Q: The target is a domain of the bacterial DNA-binding protein ModE: MSISARNQLNVEITEVRTGAVNSLISAKLAGGEVLKATVTVDSEKGLDLKVGKKAIFLFKASSVIVSKDDSIKLSATNQIKGTVSEIKDGAVNAEVIIDVNGSKISAIITRESVSSLALKVGDKVTAIIKATQIIVGVK

The starting binder is this nanobody: QLQLVESGGGLVQAGGSLRLSCTASGSVYLMGWFRQGPGKEREFVASIFWSDGSPYYVDSVKGRFTISRDNAKNTLYLQMNSLKSEDTAVYYCAANPEGDYSSDYHWGKGTRVTVSS

The two are predicted to dock like this:
């Protein structure tokens, strides 16, 4: 898909919870992890989002928060455990690739954050993504 | 209760092949294979969505392993070719039952694969 968002995850929808204005779309990655996206009711109906439908969850790498400490309870809907598979160092930022049972999540964080977290390949991390920052696409 | 019965593990020389099978006792919507090597955590290998047979693989097995299904027999297969010593692991069948879309995977007992050099 030719979209600038670095994260483009193939999922199958497992739950649609329709609210008054917004809908919460739950979907599974191939590895069994659940991701949740918040969309408008208009988008849910316009894209015919329903259980069993294949979808693509899109989000920017800069919207991913990386944590090594899972003792803190967070309000973010998506807290996905994975393993750092690659760190691509840049001048100001680094791209951290997180392997989640065959799916890959890209996070762009500052070099300072890489250093302060002592991130290295093989580290177990949590990718934190707000449901409102995920765009749902269908083919 | 969903039951998963695995078979097909064994000892094989590097470069050889094995085919794993897993039969589910009920309807499923996602099935897959995970493996746990010596001193390692369980890791994803491959999965298939039952609705359309869409397969997914971890990078390290692409081109060597093929996941497939037989709807009539409610059976998942993993064809493992060009086996390497790093493929040595206990392979676990995993499934999500149809109608229970929020739960974690149900797991089989595992079948051991040993690849000798």

How does it sit on the target?

A: It has no reliable predicted placement. All structures and binding outcomes here are computed, and none is an experimental result. Residues are numbered sequentially along each chain, not by an antibody scheme. Each design mutates the template, meaning the best binder so far.

Q: The binder's Asn96 has no dependable contacts. Is N96Y better than the start, worse, or the same?

A: Worse, by prediction. The placement stays uncertain, so contacts cannot say why.

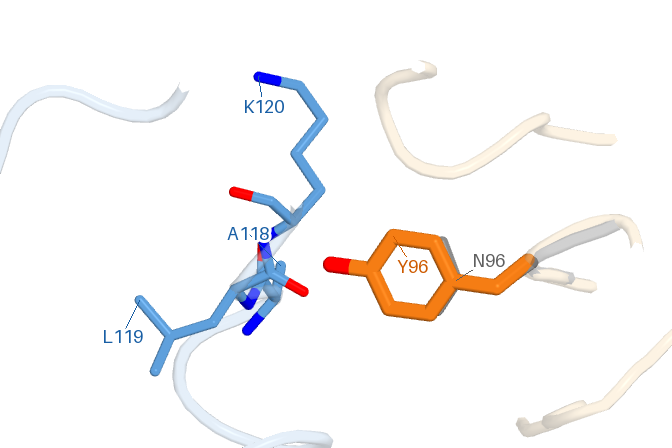
N96Y, with the old side chain gray, the new one orange, and target Ala118, Leu119 and Lys120 blue. Each close-up shows one of several predicted models, with close polar atoms joined by dashes; a bond that most other predictions lack is treated as absent in the text.

Q: The binder's Phe49 also lacks defined partners. True or false: F49N boosts affinity.

A: False; predicted affinity goes down. There is still no trustworthy interface to interpret.

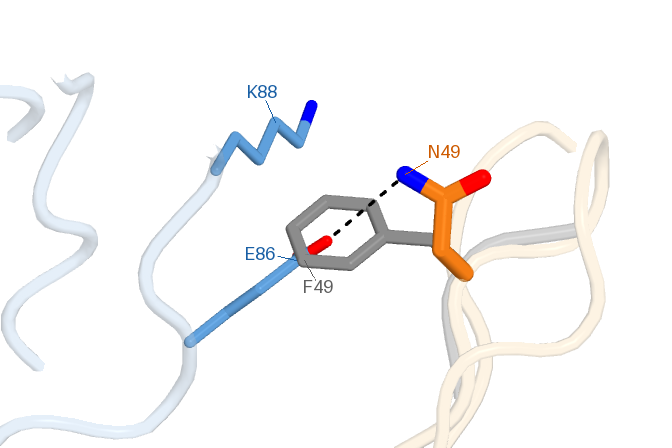
F49N, with target Glu86 and Lys88.

Q: Does Y56R, at another position without clear contacts, hurt or help?

A: It hurts predicted binding, for reasons the unsettled structure leaves open. The start remains the template.

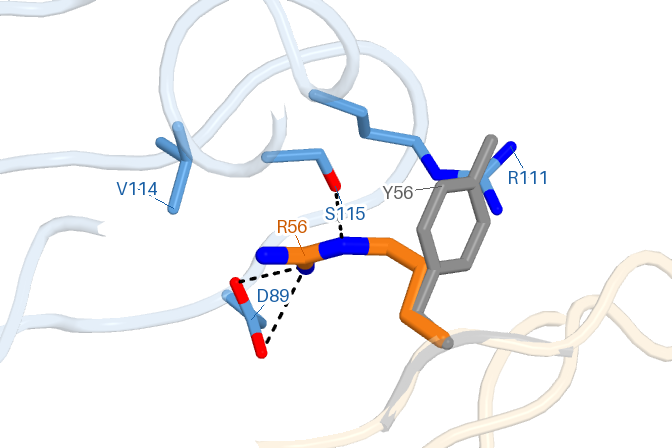
Y56R, with target Asp89, Arg111, Val114 and Ser115.

Q: Y29T replaces a tyrosine with no established partners. Does it lose or gain affinity?

A: It gains predicted affinity and becomes the template. The binder now has a defined position, its Thr29 grazing target Glu12 and Lys28. Tyrosine may fit poorly here, since such light contacts hardly explain the gain.

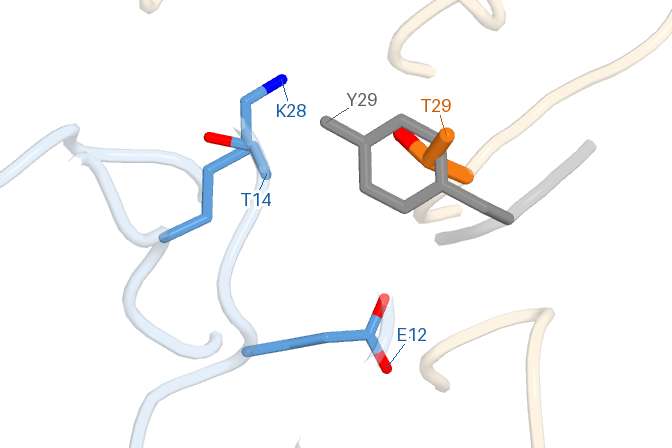
Y29T, with target Glu12, Thr14 and Lys28.

Q: The binder's Asp52 forms a salt bridge with target Lys54 but lies near the like-charged target Glu12. Would D52L give a better binder?

A: No, a worse one is predicted. Leucine rests against target Lys54, and binder Ser102 gains a backbone hydrogen bond to target Lys28. A larger, greasy side chain probably suits this charged patch poorly.

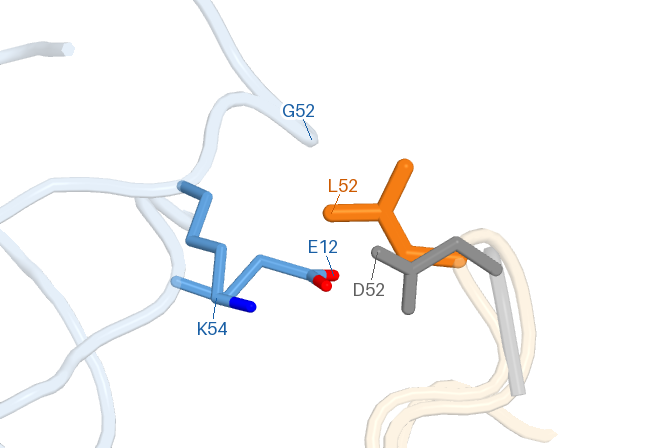
D52L, with target Glu12, Gly52 and Lys54.

Q: The binder's Leu30 brushes target Leu29, Ala30 and Gly32, while binder Phe49 lies against target Glu12, Lys28 and Ala30. Is L30T with F49H stronger, weaker or unchanged?

A: Far weaker in the prediction, with no reliable placement. Both mutations add polarity and may spoil nonpolar packing, but their effects cannot be separated.

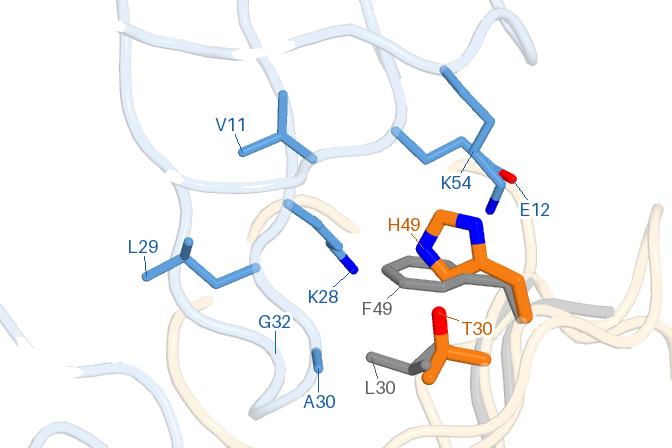
L30T and F49H, with target residues including Glu12, Lys28, Leu29, Ala30 and Gly32.

Q: The binder's Ser54 just reaches target Lys54, and binder Ser103 hydrogen-bonds to the backbone of target Val34. How does S54W with S103Q compare with the template?

A: It is predicted to be far worse, and its position becomes uncertain. Either larger side chain could crowd the interface.

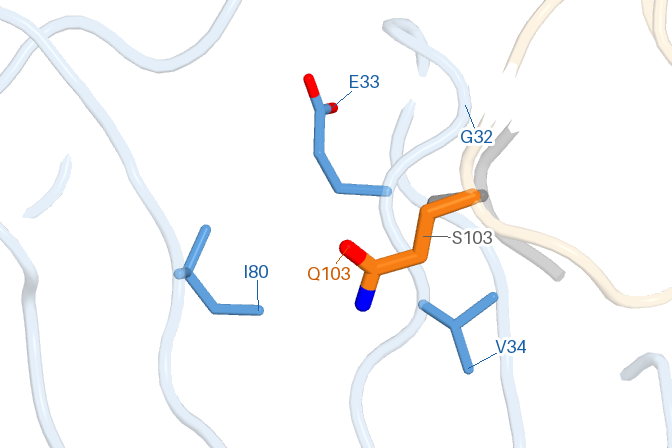
S103Q, with target Gly32, Glu33, Val34 and Ile80.

Q: The binder's Ser47 hydrogen-bonds to the backbone of target Ala30. True or false: S47V raises affinity.

A: False; computed affinity falls sharply, and no dependable complex emerges. Valine has no hydroxyl to make that bond, and its branching may add crowding.

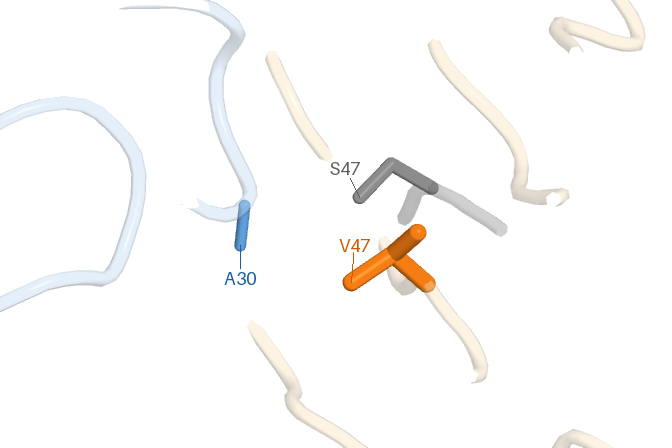
S47V, with target Ala30.

Q: The binder's Phe49 covers target Glu12, Lys28 and Ala30. Binder Tyr105 lies over target Gly31 and Gly32, hydrogen-bonding to the former's backbone. Does F49L with Y105I hurt or help?

A: It hurts predicted binding badly, leaving the placement unresolved. Branched side chains may substitute poorly for flat rings, though neither mutation can be blamed alone.

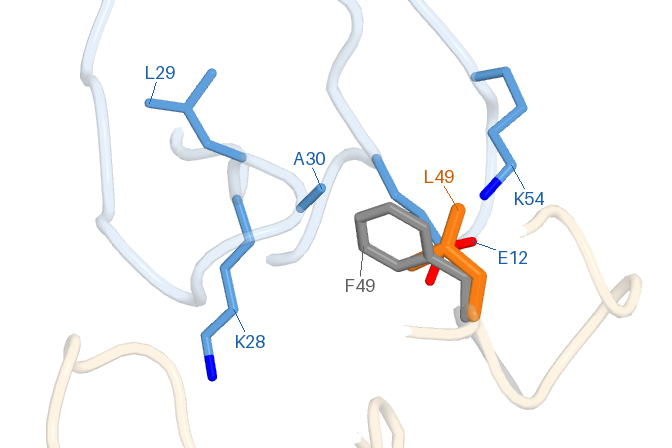
F49L, with target Glu12, Lys28, Leu29, Ala30 and Lys54.

Q: The binder's Tyr56 leans on target Ala30. Does Y56L lose or gain affinity?

A: It loses a great deal of predicted affinity, along with a credible placement. Leucine probably cannot reproduce the ring's broad contact.

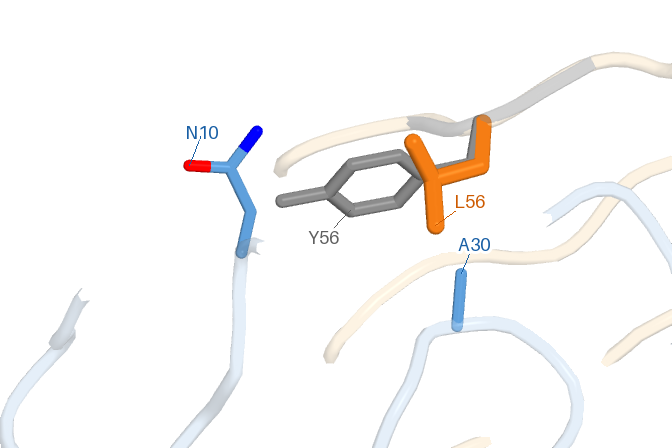
Y56L, with target Asn10 and Ala30.

Q: The binder's Tyr101 presses against target Thr14 and Glu15. Would choosing Y101S improve the binder?

A: Yes, a better binder is predicted, and it becomes the template. Serine lightly touches target Thr14, Glu15, Lys28 and Val34. Binder Asp52 gains packing against target Lys54, while binder Phe49 loses it against target Lys28. A small polar residue may sit more comfortably on this largely polar surface.

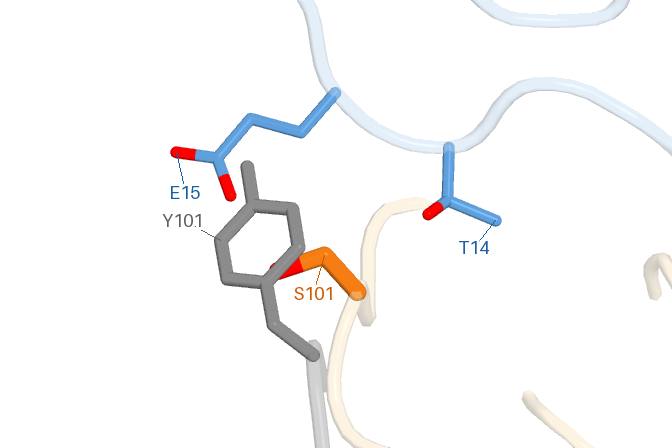
Y101S, with target Thr14 and Glu15.

Q: Y105K replaces the ring that covers target Gly31 and Gly32 and bonds to the backbone there. Stronger, weaker or no change?

A: Stronger, as modelled, so it joins the template. Lysine keeps the bond to target Gly31 and adds a salt bridge with target Glu33, a plausible source of the gain. Binder Ser101 also gains a hydrogen bond to target Glu15. Binder Asp52 loses its packing against target Lys54, and binder Asn96 its hydrogen bond to target Lys28.

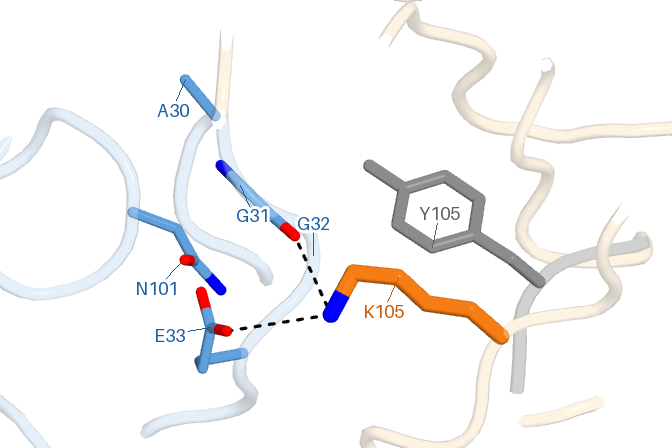
Y105K, with target Ala30, Gly31, Gly32, Glu33 and Asn101.

Q: The binder's Phe49 now rests on target Glu12 and Ala30. Is F49I better, worse or the same?

A: Far worse by prediction, without a settled position. This single mutation suggests that the ring's shape matters, and that hydrophobicity alone is insufficient.

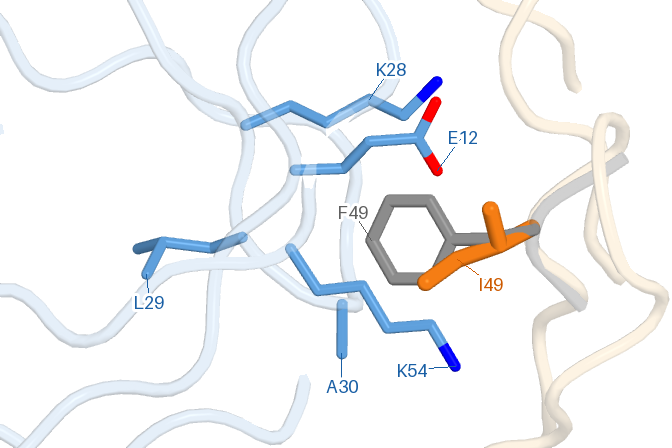
F49I, with target Glu12, Lys28, Leu29, Ala30 and Lys54.

Q: The binder's Ser102 only skims target Lys28, Gly32 and Val34. True or false: S102W improves affinity.

A: False; expected affinity drops steeply, and the placement becomes unreliable. Light contact need not mean spare room, and tryptophan is probably too large.

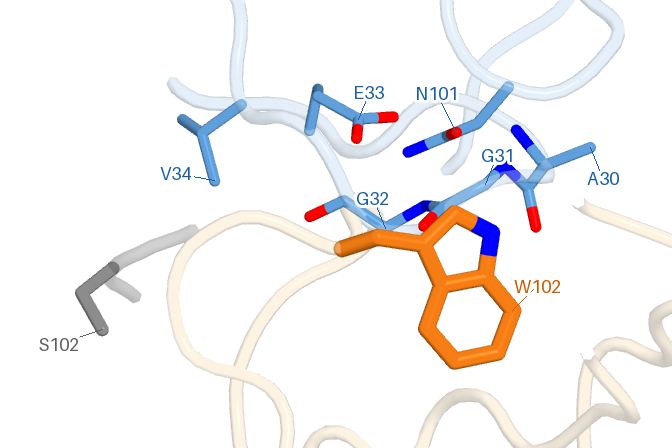
S102W, with target Ala30 through Val34 and Asn101.

Q: The binder's Asp52 still pairs with target Lys54, close to target Glu12. Does D52Q hurt or help?

A: It hurts predicted binding. Glutamine lies against target Lys54 and hydrogen-bonds to the backbone of target Gly52, while binder Ser54 gains a hydrogen bond to target Lys54. Apparently these do not offset giving up the salt bridge for a longer side chain.

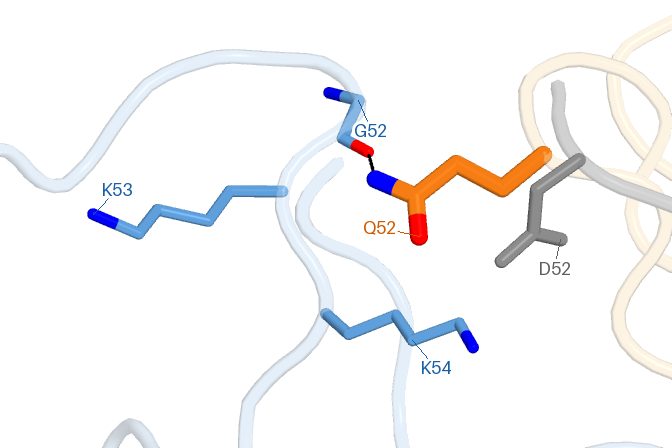
D52Q, with target Gly52, Lys53 and Lys54.

Q: The binder's Thr29 now hydrogen-bonds to target Lys28, and binder Asp52 has the same charged neighbours. Does T29F with D52S lose or gain affinity?

A: It gains predicted affinity, and both mutations enter the template. Phenylalanine spreads across target Glu12, Thr14 and Lys28, and the new serine hydrogen-bonds to target Glu12. Binder Ser54 gains a hydrogen bond to target Lys54, though binder Ser51 loses one to target Glu12, and binder Lys105 loses its salt bridge. Added packing, relief of charge repulsion, or both could be responsible.

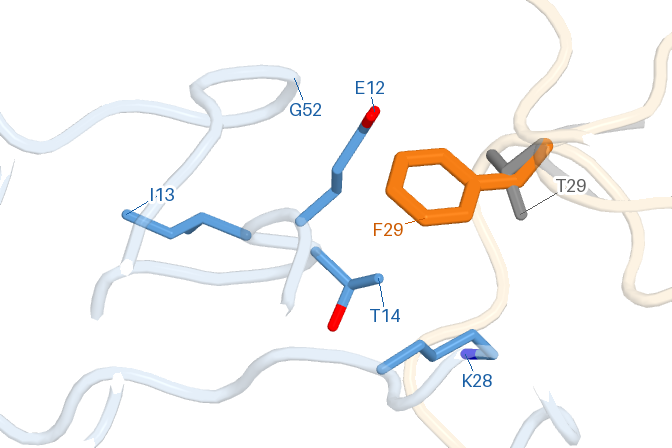
T29F, with target Glu12, Ile13, Thr14, Lys28 and Gly52.

Q: The binder's Leu30 makes glancing contact with target Leu29 through Gly32. Is L30Y stronger, weaker or unchanged?

A: Far weaker, the prediction says. Tyrosine covers target Ala30 through Gly32 and hydrogen-bonds to the backbones of target Ala30 and Gly31. However, binder Phe44 shifts from target Gly102 to target Ala30, and binder Asp100 loses its backbone hydrogen bond to target Lys28. The extra bulk may disturb the surrounding fit.

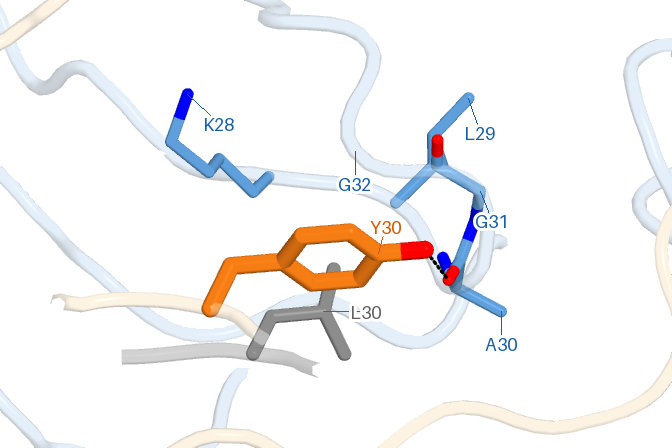
L30Y, with target Lys28 through Gly32.

Q: Which design is best overall?

A: The one carrying Y29F, D52S, Y101S and Y105K relative to the start. It is predicted to bind far better, with a confidently modelled interface: QLQLVESGGGLVQAGGSLRLSCTASGSVFLMGWFRQGPGKEREFVASIFWSSGSPYYVDSVKGRFTISRDNAKNTLYLQMNSLKSEDTAVYYCAANPEGDSSSDKHWGKGTRVTVSS

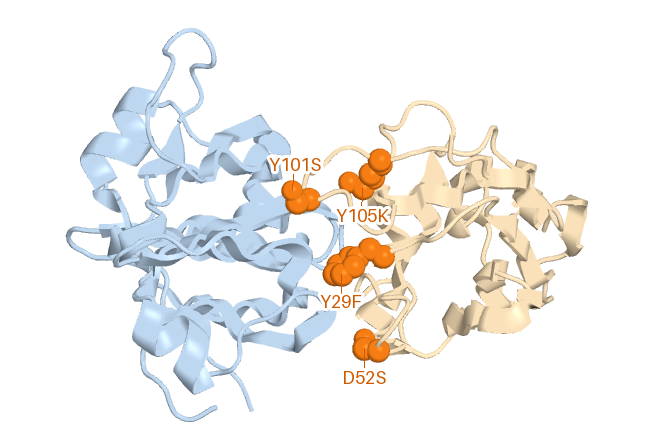
The final complex, with the target pale blue, the binder pale orange, and side chains differing from the start as orange spheres.

Q: What does this target want from a binder?

A: The predictions favor aromatic rings over the target's Glu12 and Lys28 strands and Ala30 loop, supplied by binder Phe29, Phe49 and Tyr56. Phenylalanine at 29, however, is supported only together with serine at 52.

They also favor small hydrogen-bonding side chains. Binder Ser47 and Ser103 reach the target backbone at Ala30 and Val34, while binder Ser52, Ser54 and Ser101 meet target Glu12, Lys54 and Glu15, respectively. Lysine is preferred to tyrosine at binder position 105, bonding to target Gly31.

The backbones of binder Asp100 and Ser102 hold target Lys28. Binder Phe34 and Phe44 rest against target Asn101, and binder Glu41 pairs with target Lys124, though no mutation probes those three binder positions.

In the binder, the predictions argue against losing the rings at 49 and 56 or the hydroxyl at 47, against leucine or glutamine at 52, and against bulky aromatics at 30 and 102.